Scientist: The target is a putative HTH-type transcriptional regulator, ywnA from Lachnospiraceae, possibly just one domain of it. The binder is an antibody Fv, with VH and VL each numbered straight through from one.
Target sequence: MQLSIRASLAIHCLILVSEFGETDKITSEKIALSTGTNPVAIRSIMSALKKDGILNVKNGTGGTTLNMPPEEITVYRICNAVKPQFCKNIFHVHTKASKLCPVGRNIRAVLQHSYSKFESALEDSLKTVTLADMIWDYHMQLEKEK
Starting design: VH: DVQLQESGPGLVKPSQSLSLTCSVTGYSITGSYTWNWIRQFPGNKLEWMGYILNDRNIRYNPSLKNRVSITRDTSKNQFFLKLNSVTAEDTARYYCTRRGPYFDYWGQGTLVTVSA VL: DIVMTQSQKFMSTSVGDRVSITCKASQNIHKRLAWYQQKPGQSPKLLIYSATSRFTGVPDRFTGSGSGTDFTLTINNMKSEDLADYFCQQNFDLLLTFGAGTKLELK

Here is the predicted structure of the unmutated complex.
């Protein structure tokens, strides 16, 4: 899904900023090189994260830093920042079902309850994982390279 | 290797301030982790005192909010604890430690006794 | 505040035994739990993270299990160097809390 790519790019961006942003100028061009993606897409993601208050722009240097601790930044918050209402737009019900068929006239009601359950479960799961967990996993991967 | 080392006076008089330094090697305190103080009382109880992420992101245990301050010096790769108005109840072993989701590296701890 | 309860303050054991130390959270913390080992005169050391994952350098005889509210640290084939205090700690809430600890002693 196109949305899941924005989330992964956002997390990649946030790890770079978290690790290096206080000492290095982390620009959209440097992030784009690391992610292998279009700088325009990276600027869009960075702008969304700054608007949400996750990122801060350092005055005079043009650098970017975290505006809050990684353990306070849920994956849910990251996803919602770069694509608002992400969890509510995953499952769609077909709209042209026949009202003359008892299945057709009822299928929206039958599916919406279950779809809401699936979306809520995903939302709850995303709220239990933080940027700190992601950075921890990144550091564990670095240890395996040794 | 990441290493943390506490230093400071081991004896402090009541009503005075306790001041400790944590020296960090092997990782920059400007990185992704928070830099924490935890104390351990006689009887082994552990109490988280607070952390610093950076100069605009500092958090304290509410039970200590008005007495504690945590600061850092990034040029020396050090962070500091100051605890004001100490009493005998502040006698403990004080640890500095690094936290991501969990506390993975700790200093050796320094015993601070509050006694007249 | 999330209260972490280690109901066993002391446990007597022998070398070679299988030992299980329990920790209960006052609410669902999913798998956001760590175990720390503290040997006499030493600082705490991270042993298990995310309820079940061994930290770097931790022997295979240490196993973490559980989720939700009930967690267990198991030591298989207990060795004399495993005599220590063991603490659980939750990182689900921003106010971090520790269990009161379990001291492992020789019988």
């Amino acid at each position: 899904m196109q949305l899941s790519i924005r989330a992964s790019l956002a997390i990649h961006c946030l790890i770079l900023v978290s690790e290096f942003g206080e000492t290095d100028k982390i620009t959209s061009e440097k992030i784009a090189l690391s992610t292998g993606t279009n700088p325009v897409a990276i600027r869009s993601i960075m702008s969304a994260l700054k608007k949400d208050g996750i990122l801060n722009v350092k005055n005079g240097t043009g650098g970017t830093t975290l505006n809050m601790p990684p353990e306070e930044i849920t994956v849910y918050r990251i996803c919602n920042a770069v694509k608002p209402q992400f969890c509510k737009n995953i499952f769609h019900v077909h709209t042209k079902a026949s009202k003359l068929c008892p299945v057709g006239r009822n299928i929206r009601a039958v599916l919406q309850h279950s779809y809401s359950k699936f979306e809520s479960a995903l939302e709850d799961s995303l709220k239990t994982v933080t940027l700190a967990d992601m950075i921890w996993d990144y550091h564990m991967q670095l240890e395996k390279e040794k | 290797d990441v290493q943390l080392q506490e230093s400071g006076p081991g004896l402090v008089k009541p009503s005075q301030s306790l001041s400790l330094t944590c020296s960090v090697t092997g990782y920059s305190i400007t990185g992704s982790y928070t830099w924490n103080w935890i104390r351990q009382f006689p009887g082994n109880k552990l109490e988280w005192m607070g952390y610093i992420l950076n100069d605009r992101n500092i958090r304290y245990n509410p039970s200590l909010k008005n007495r504690v301050s945590i600061t850092r010096d990034t040029s020396k790769n050090q962070f500091f604890l100051k605890l004001n108005s100490v009493t005998a109840e502040d006698t403990a072993r004080y640890y500095c430690t690094r936290r991501g989701p969990y506390f993975d590296y700790w200093g050796q701890g320094t015993l601070v006794t509050v006694s007249a | 505040d999330i209260v972490m309860t280690q109901s066993q303050k002391f446990m007597s054991t022998s070398v070679g035994d299988r030992v299980s130390i329990t920790c209960k959270a006052s609410q669902n913390i999913h798998k956001r739990l760590a175990w720390y080992q503290q040997k006499p005169g030493q600082s705490p050391k991270l042993l298990i993270y995310s309820a079940t994952s061994r930290f770097t350098g931790v022997p295979d005889r240490f196993t973490g299990s559980g989720s939700g509210t009930d967690f267990t640290l198991t030591i298989n084939n207990m060795k004399s160097e495993d005599l220590a205090d063991y603490f659980c700690q939750q990182n689900f809430d921003l106010l971090l809390t520790f269990g009161a600890g379990t001291k492992l002693e020789l019988k």
How does the starting design sit?

Colleague: VH covers most of the site. Its Tyr27 and Ser32 hydrogen-bond to the target's Glu19, and Arg72 forms a salt bridge with the target's Glu22. Tyr51, Leu53 and Asn57 rest on the loop around the target's Pro69. Arg59 pairs with the target's Glu72, and Arg99 with its Glu71. VL works the other edge: Arg32 pairs with the target's Asp133, while Leu46, Tyr49 and Phe55 lie against its Trp136. All of this, structures and rankings alike, is computed rather than measured, and the predicted effects on binding may be wrong.

Scientist: So the starting design is the reference. The first round has VL Leu94Glu. What does Leu94 do?

Colleague: In CDR-L3, Leu94 packs against the target's Glu72. With Glu there, the design is an equal predicted binder, so the reference stays. The new side chain puts a negative charge near Glu72, which should repel. Since no penalty shows, this spot probably contributes little.

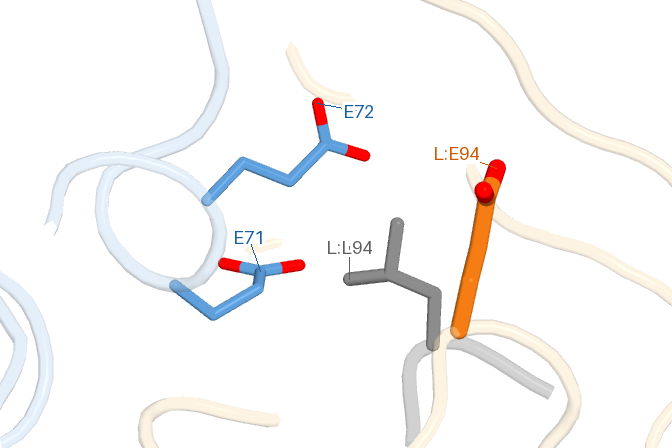
VL Leu94Glu beside the target's Glu71 and Glu72, with the old side chain in gray, the new one in orange and the target's residues in blue. Throughout, dashed lines are the polar contacts of just the one model drawn; the text goes by what most predictions agree on, which may be fewer bonds.

Scientist: Then VH Pro101Met, in CDR-H3?

Colleague: Pro101 sits against the target's Ala132 and Trp136. The Met version is level with the reference as a predicted binder and isn't carried forward. Met101 keeps both neighbors and adds the target's Asp133, but Ser32 and Tyr27 of VH lose some contacts elsewhere. The gains and losses may simply offset each other.

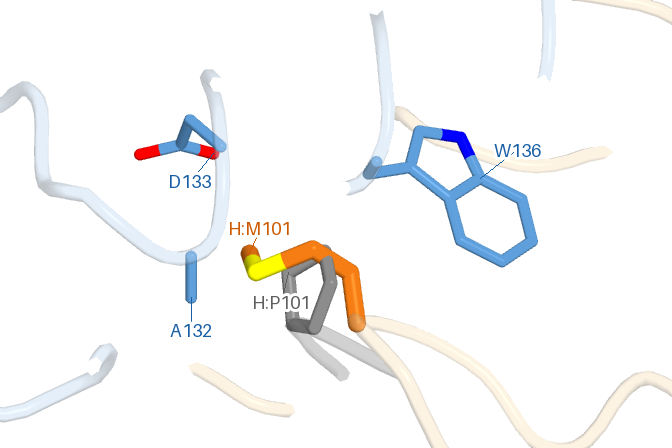
VH Pro101Met with the target's Ala132, Asp133 and Trp136.

Scientist: The following round carries two mutations, VH Arg56Gly and VH Asp104Tyr. What do those residues touch?

Colleague: Very little. Arg56, in CDR-H2, grazes the target's Asn56, and Asp104, in CDR-H3, grazes its Trp136. Together the mutations give a much poorer predicted binder, and the reference is unchanged. The model finds no reliable placement for this variant, so its contacts can't be read, and the pair can't be split to say which mutation matters.

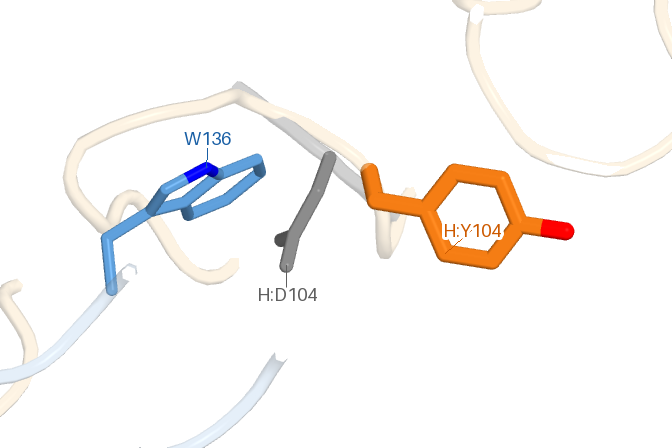
VH Asp104Tyr near the target's Trp136, with the variant laid onto the earlier design's pose.

Scientist: What about VH Tyr102Phe, also in CDR-H3?

Colleague: Tyr102 makes only marginal contact with the target's Trp136. The Phe version is a better predicted binder, and it becomes the reference. The contacts don't explain why, since Phe102 has no lasting contact with the target in the model. The mutation removes one hydroxyl and leaves the aromatic ring, so the benefit may come from lower polarity there.

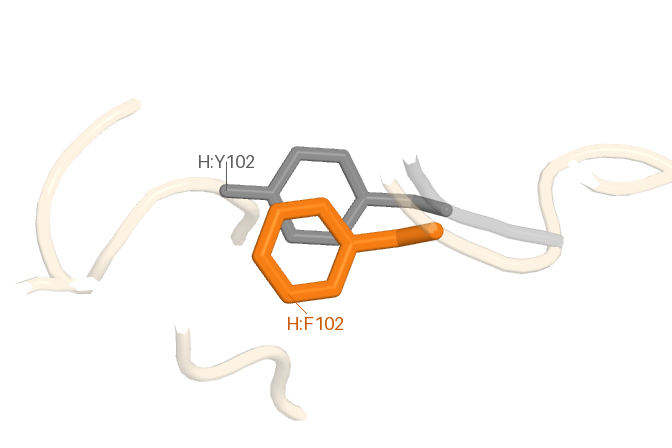
VH Tyr102Phe, with no target residue close enough to be drawn.

Scientist: With Phe102 in place, the mutation is VH Thr34Ile. Where is Thr34?

Colleague: In CDR-H1, brushing the target's Pro69 and Glu71. Ile makes the design a poorer predicted binder, so the reference holds. Ile34 is near only Glu71, and two CDR-H3 residues lose packing: Arg99 against the target's Glu71 and Pro101 against its Ala132. A bulkier, greasy side chain probably suits a place beside an acid less well than a small polar one.

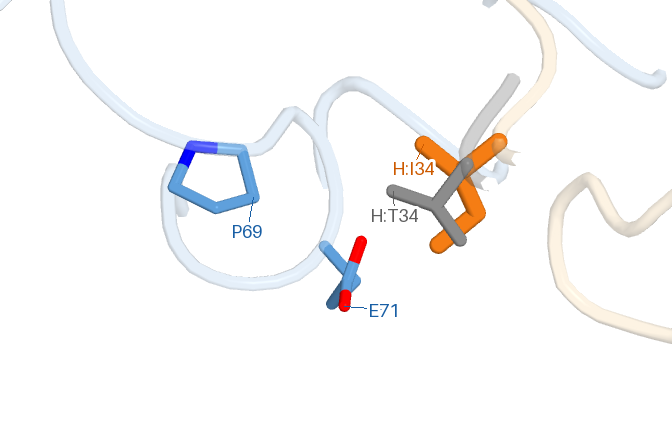
VH Thr34Ile with the target's Pro69 and Glu71.

Scientist: On the light chain, VL His30Val?

Colleague: His30, in CDR-L1, packs on the target's Thr128. Val there leaves predicted binding about where it was, and the reference doesn't change. Val30 packs on the same Thr128, so that contact seems to need no ring or polar group.

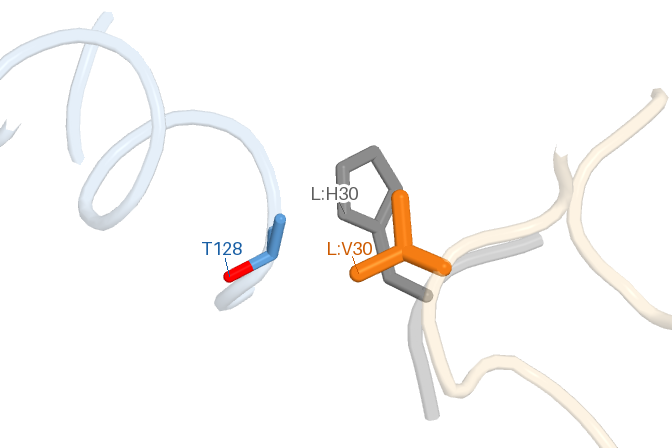
VL His30Val with the target's Thr128.

Scientist: Position 94 of VL comes up again, this time as Leu94Ile.

Colleague: Leu94 still packs on the target's Glu72. Ile is no better and no worse as a predicted binder, and it is set aside. It keeps the Glu72 contact. At a distance, VH Asn54 gains a hydrogen bond to the backbone of the target's Leu66, while the backbone of VH Ser32 loses one to Glu19. Along with the Glu variant, this suggests that the position tolerates very different side chains.

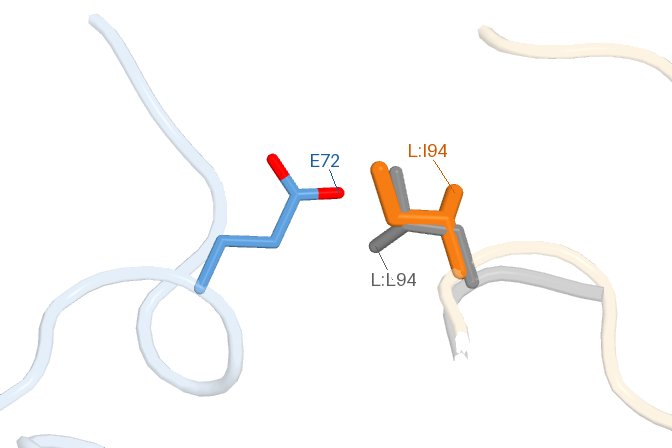
VL Leu94Ile with the target's Glu72.

Scientist: In CDR-H2, VH Leu53Tyr. What is Leu53 doing?

Colleague: It packs on the target's Pro69. Tyr gives a better predicted binder, and the reference now carries Tyr53 as well as Phe102. Tyr53 reaches across the target's Met68, Pro69 and Pro70, and VH Tyr51 gains a hydrogen bond to Glu72. Some contacts made by VH Tyr27 and Ser32 are lost. The likely reason is size: a large aromatic side chain covers more of this greasy loop than Leu does.

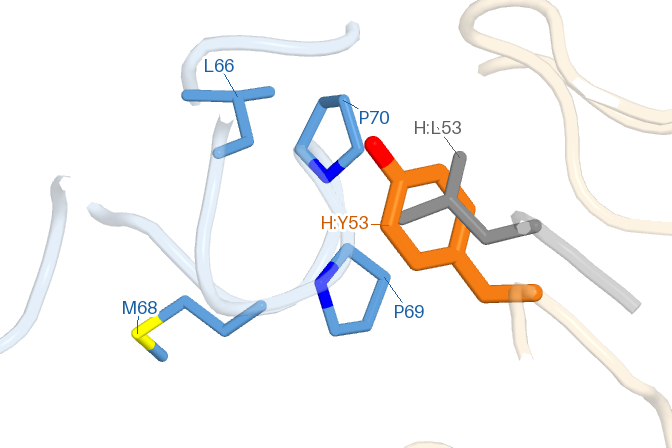
VH Leu53Tyr over the target's Leu66, Met68, Pro69 and Pro70.

Scientist: Back to CDR-H3, with VH Asp104Gly on its own.

Colleague: In this reference, Asp104 packs against the target's Trp136. Gly makes a poorer predicted binder, so Asp104 stays. Gly104 has no lasting contact with the target, although VH Thr34 picks up packing on Glu71. With no side chain, Gly can't fill the space beside Trp136, which probably accounts for the drop.

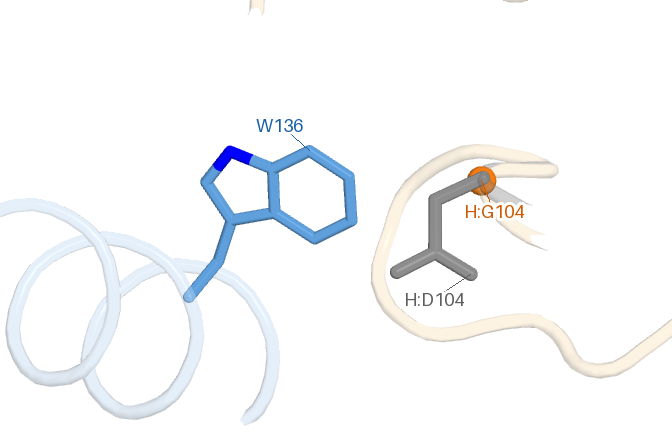
VH Asp104Gly with the target's Trp136.

Scientist: And VH Gly31Arg, in CDR-H1?

Colleague: Gly31 has no steady contact with the target. Arg31 leaves the design an equal predicted binder, and the reference is kept. Yet the model shows new bonds: Arg31 forms a salt bridge with the target's Glu19 and a hydrogen bond to that residue's backbone. Holding a long, flexible, charged side chain in place has a cost, which may cancel the gain.

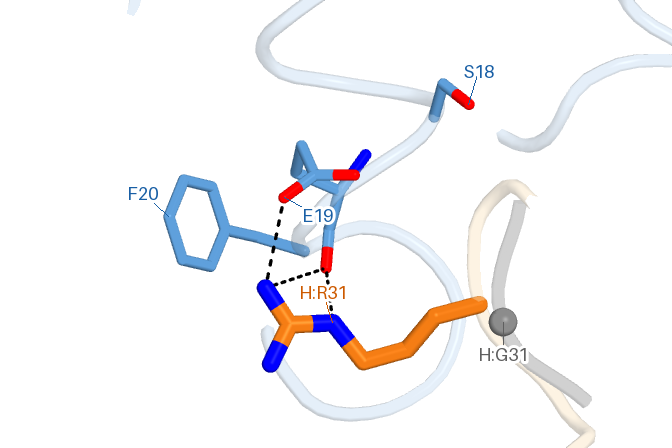
VH Gly31Arg with the target's Ser18, Glu19 and Phe20.

Scientist: Position 53 of VH returns, as Tyr53Ser.

Colleague: Tyr53 covers the target's Met68, Pro69 and Pro70. With Ser the design is a poorer predicted binder, and Tyr53 remains. Ser53 only just reaches Pro69. VH Asn57 gains packing on Met68, and Tyr27 and Ser32 regain contacts, but VH Pro101 loses its packing on Ala132. Ser is probably too small and polar to cover the greasy surface.

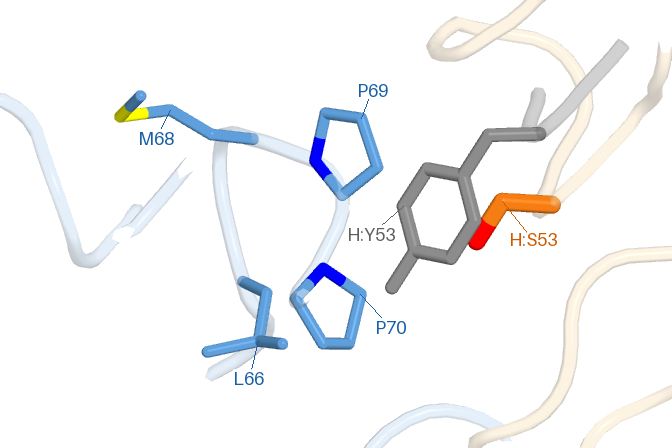
VH Tyr53Ser over the target's Leu66, Met68, Pro69 and Pro70.

Scientist: Two VL mutations come together here, Tyr49Trp and Phe92Leu.

Colleague: Tyr49, a framework residue, packs on the target's Trp136 and Met140. Phe92, in CDR-L3, is at the margin of Thr128. The double mutant matches the reference as a predicted binder and replaces nothing. Trp49 keeps both of its neighbors, Leu92 packs on Thr128, and VH Phe102 gains packing on Trp136. One greasy side chain replaces another at each position, so little may really change, though the pair can't show each effect alone.

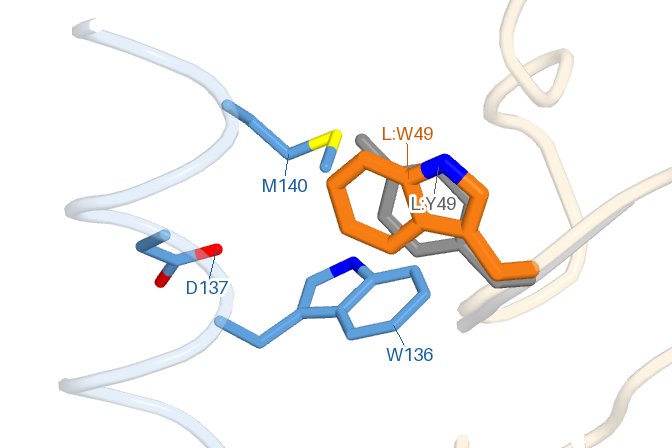
VL Tyr49Trp with the target's Trp136, Asp137 and Met140.

Scientist: Another pair, in VH: Arg59Tyr and Arg99Val.

Colleague: Both arginines face acids. Arg59 forms a salt bridge with the target's Glu72, and Arg99 forms one with Glu71 while packing on it. The pair makes a much poorer predicted binder, and the reference stands. Neither Tyr59 nor Val99 keeps a steady contact with the target. Losing two positive charges opposite two acids is the probable cause, but how much each contributes is unknown.

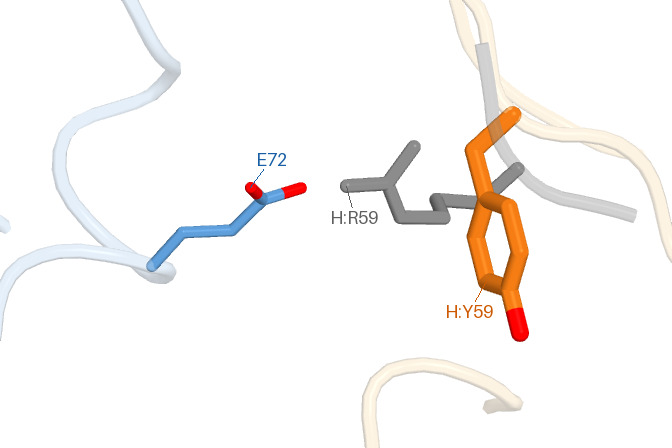
VH Arg59Tyr with the target's Glu72.

Scientist: Then VH Ser32Thr together with VH Tyr53Ile?

Colleague: Ser32 packs on the target's Ser18 and Ile135 and hydrogen-bonds to Glu19. Tyr53 lies over Met68, Pro69 and Pro70. This combination is a much poorer predicted binder and isn't adopted. Thr32 keeps its predecessor's contacts, while Ile53 only skims Pro70. VH Tyr51 shifts its hydrogen bond from Glu72 to Glu71, and VH Pro101 loses Ala132. The lost aromatic cover at 53 is the likelier culprit, but the round doesn't separate the two mutations.

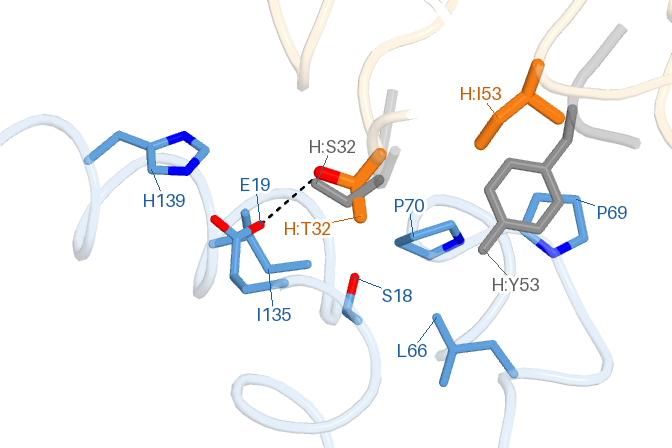
VH Ser32Thr and Tyr53Ile with the target's Ser18, Glu19, Leu66, Pro69, Pro70, Ile135 and His139.

Scientist: Position 53 once more: VH Tyr53Pro.

Colleague: The same Tyr53 contacts are at stake, with the target's Met68, Pro69 and Pro70. Pro is a poorer predicted binder, and the reference keeps its Tyr. Pro53 packs on Pro69 alone. VH Asn57 and Arg59 add packing on the loop, but VH Pro101 again loses Ala132. Pro is greasy but compact, so it probably covers too little.

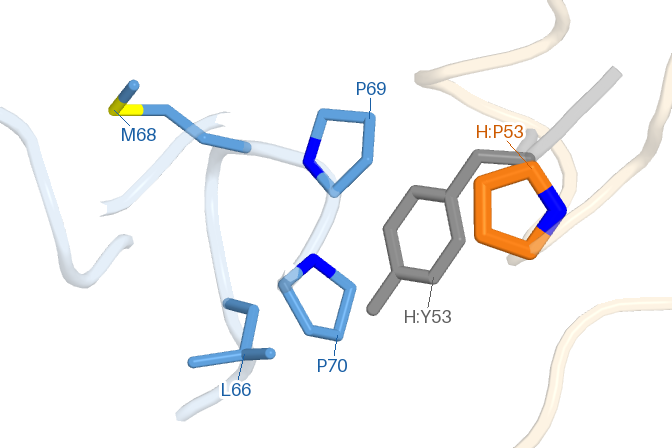
VH Tyr53Pro over the target's Leu66, Met68, Pro69 and Pro70.

Scientist: On VL, Tyr49Ile?

Colleague: Tyr49 packs on the target's Trp136 and Met140. Ile holds predicted binding steady, so there is no change of reference. Ile49 keeps Trp136 but not Met140, and VL Leu46 loses its packing on Trp136. VH Tyr27 and Thr34 gain contacts with His139 and Pro69, which may make up for that.

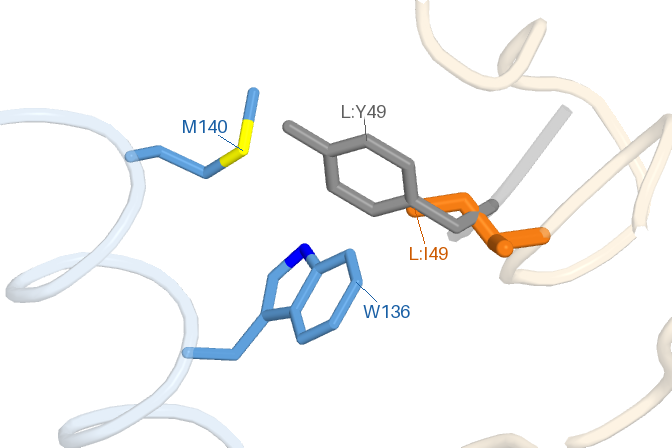
VL Tyr49Ile with the target's Trp136 and Met140.

Scientist: And one mutation in each chain, VH Arg99Lys with VL Arg32Lys?

Colleague: Arg99 packs on the target's Glu71 and forms a salt bridge with it. VL Arg32 forms a salt bridge with Asp133 and hydrogen-bonds to the backbone of Thr128. The pair is a better predicted binder and becomes the reference. Lys99 keeps the salt bridge but not the packing. Lys32 keeps both of its bonds and adds packing on Thr128. VH Tyr27 and Thr34 gain contacts, while VH Ser32 loses Ser18. Both positions keep their positive charge opposite an acid, which fits the result, but why Lys beats Arg isn't clear, and neither mutation can take the credit alone.

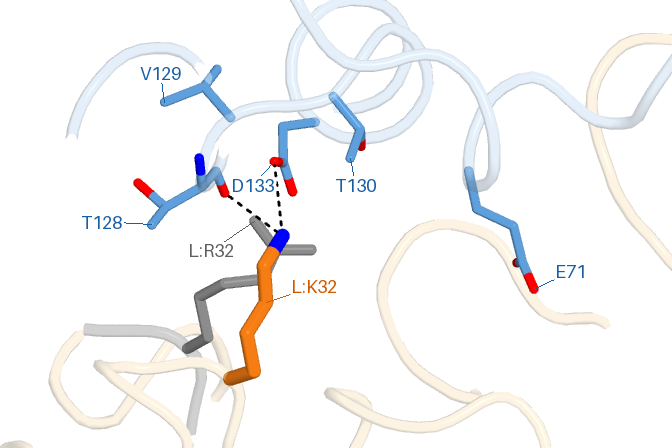
VL Arg32Lys with the target's Glu71, Thr128, Val129, Thr130 and Asp133.

Scientist: Which design comes out on top overall?

Colleague: This last reference, with VH Leu53Tyr, Arg99Lys and Tyr102Phe and VL Arg32Lys. It is a much better predicted binder than the starting design.
Final design: VH: DVQLQESGPGLVKPSQSLSLTCSVTGYSITGSYTWNWIRQFPGNKLEWMGYIYNDRNIRYNPSLKNRVSITRDTSKNQFFLKLNSVTAEDTARYYCTRKGPFFDYWGQGTLVTVSA VL: DIVMTQSQKFMSTSVGDRVSITCKASQNIHKKLAWYQQKPGQSPKLLIYSATSRFTGVPDRFTGSGSGTDFTLTINNMKSEDLADYFCQQNFDLLLTFGAGTKLELK

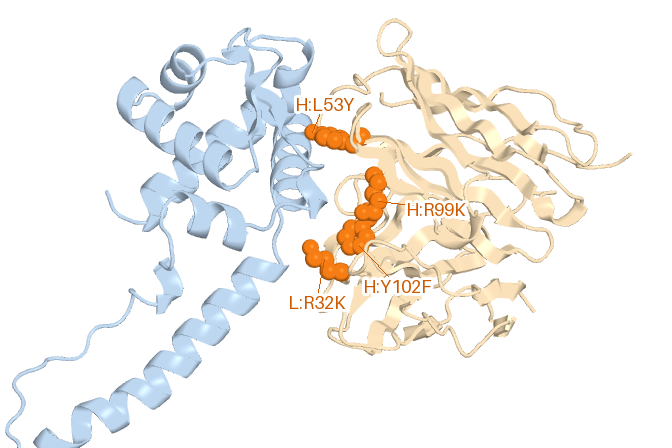
The whole final complex, with the target in pale blue, the binder in pale orange and the side chains that differ from the start as orange spheres.

Scientist: So what does this target want from a binder?

Colleague: The predictions favor a large aromatic side chain at VH 53, over the target's Met68, Pro69 and Pro70. Tyr does better there than Leu, while Ser and Pro fall short of Tyr, and Ile does too in a pair. They also favor positive charge facing the target's acids: at VH 59 and 99 opposite Glu72 and Glu71, and at VL 32 opposite Asp133. Removing the charge from 59 and 99 together is costly, and Lys at VH 99 and VL 32 looks good as a pair, but none of these is tested alone.

In the rest of VH, the predictions favor Asp at 104 beside Trp136, small polar Thr at 34, and Phe at 102, though the contacts don't explain that one. VL 30, 49 and 94 tolerate the changes tried, as do VH 31 and 101, so they offer freedom more than gain.

What to avoid, as far as the predictions go, is a small or compact residue at VH 53, a bulky greasy one at VH 34, a bare Gly at VH 104, and the loss of positive charge opposite Glu71 and Glu72. A new salt bridge isn't a sure gain either, as Arg31 shows.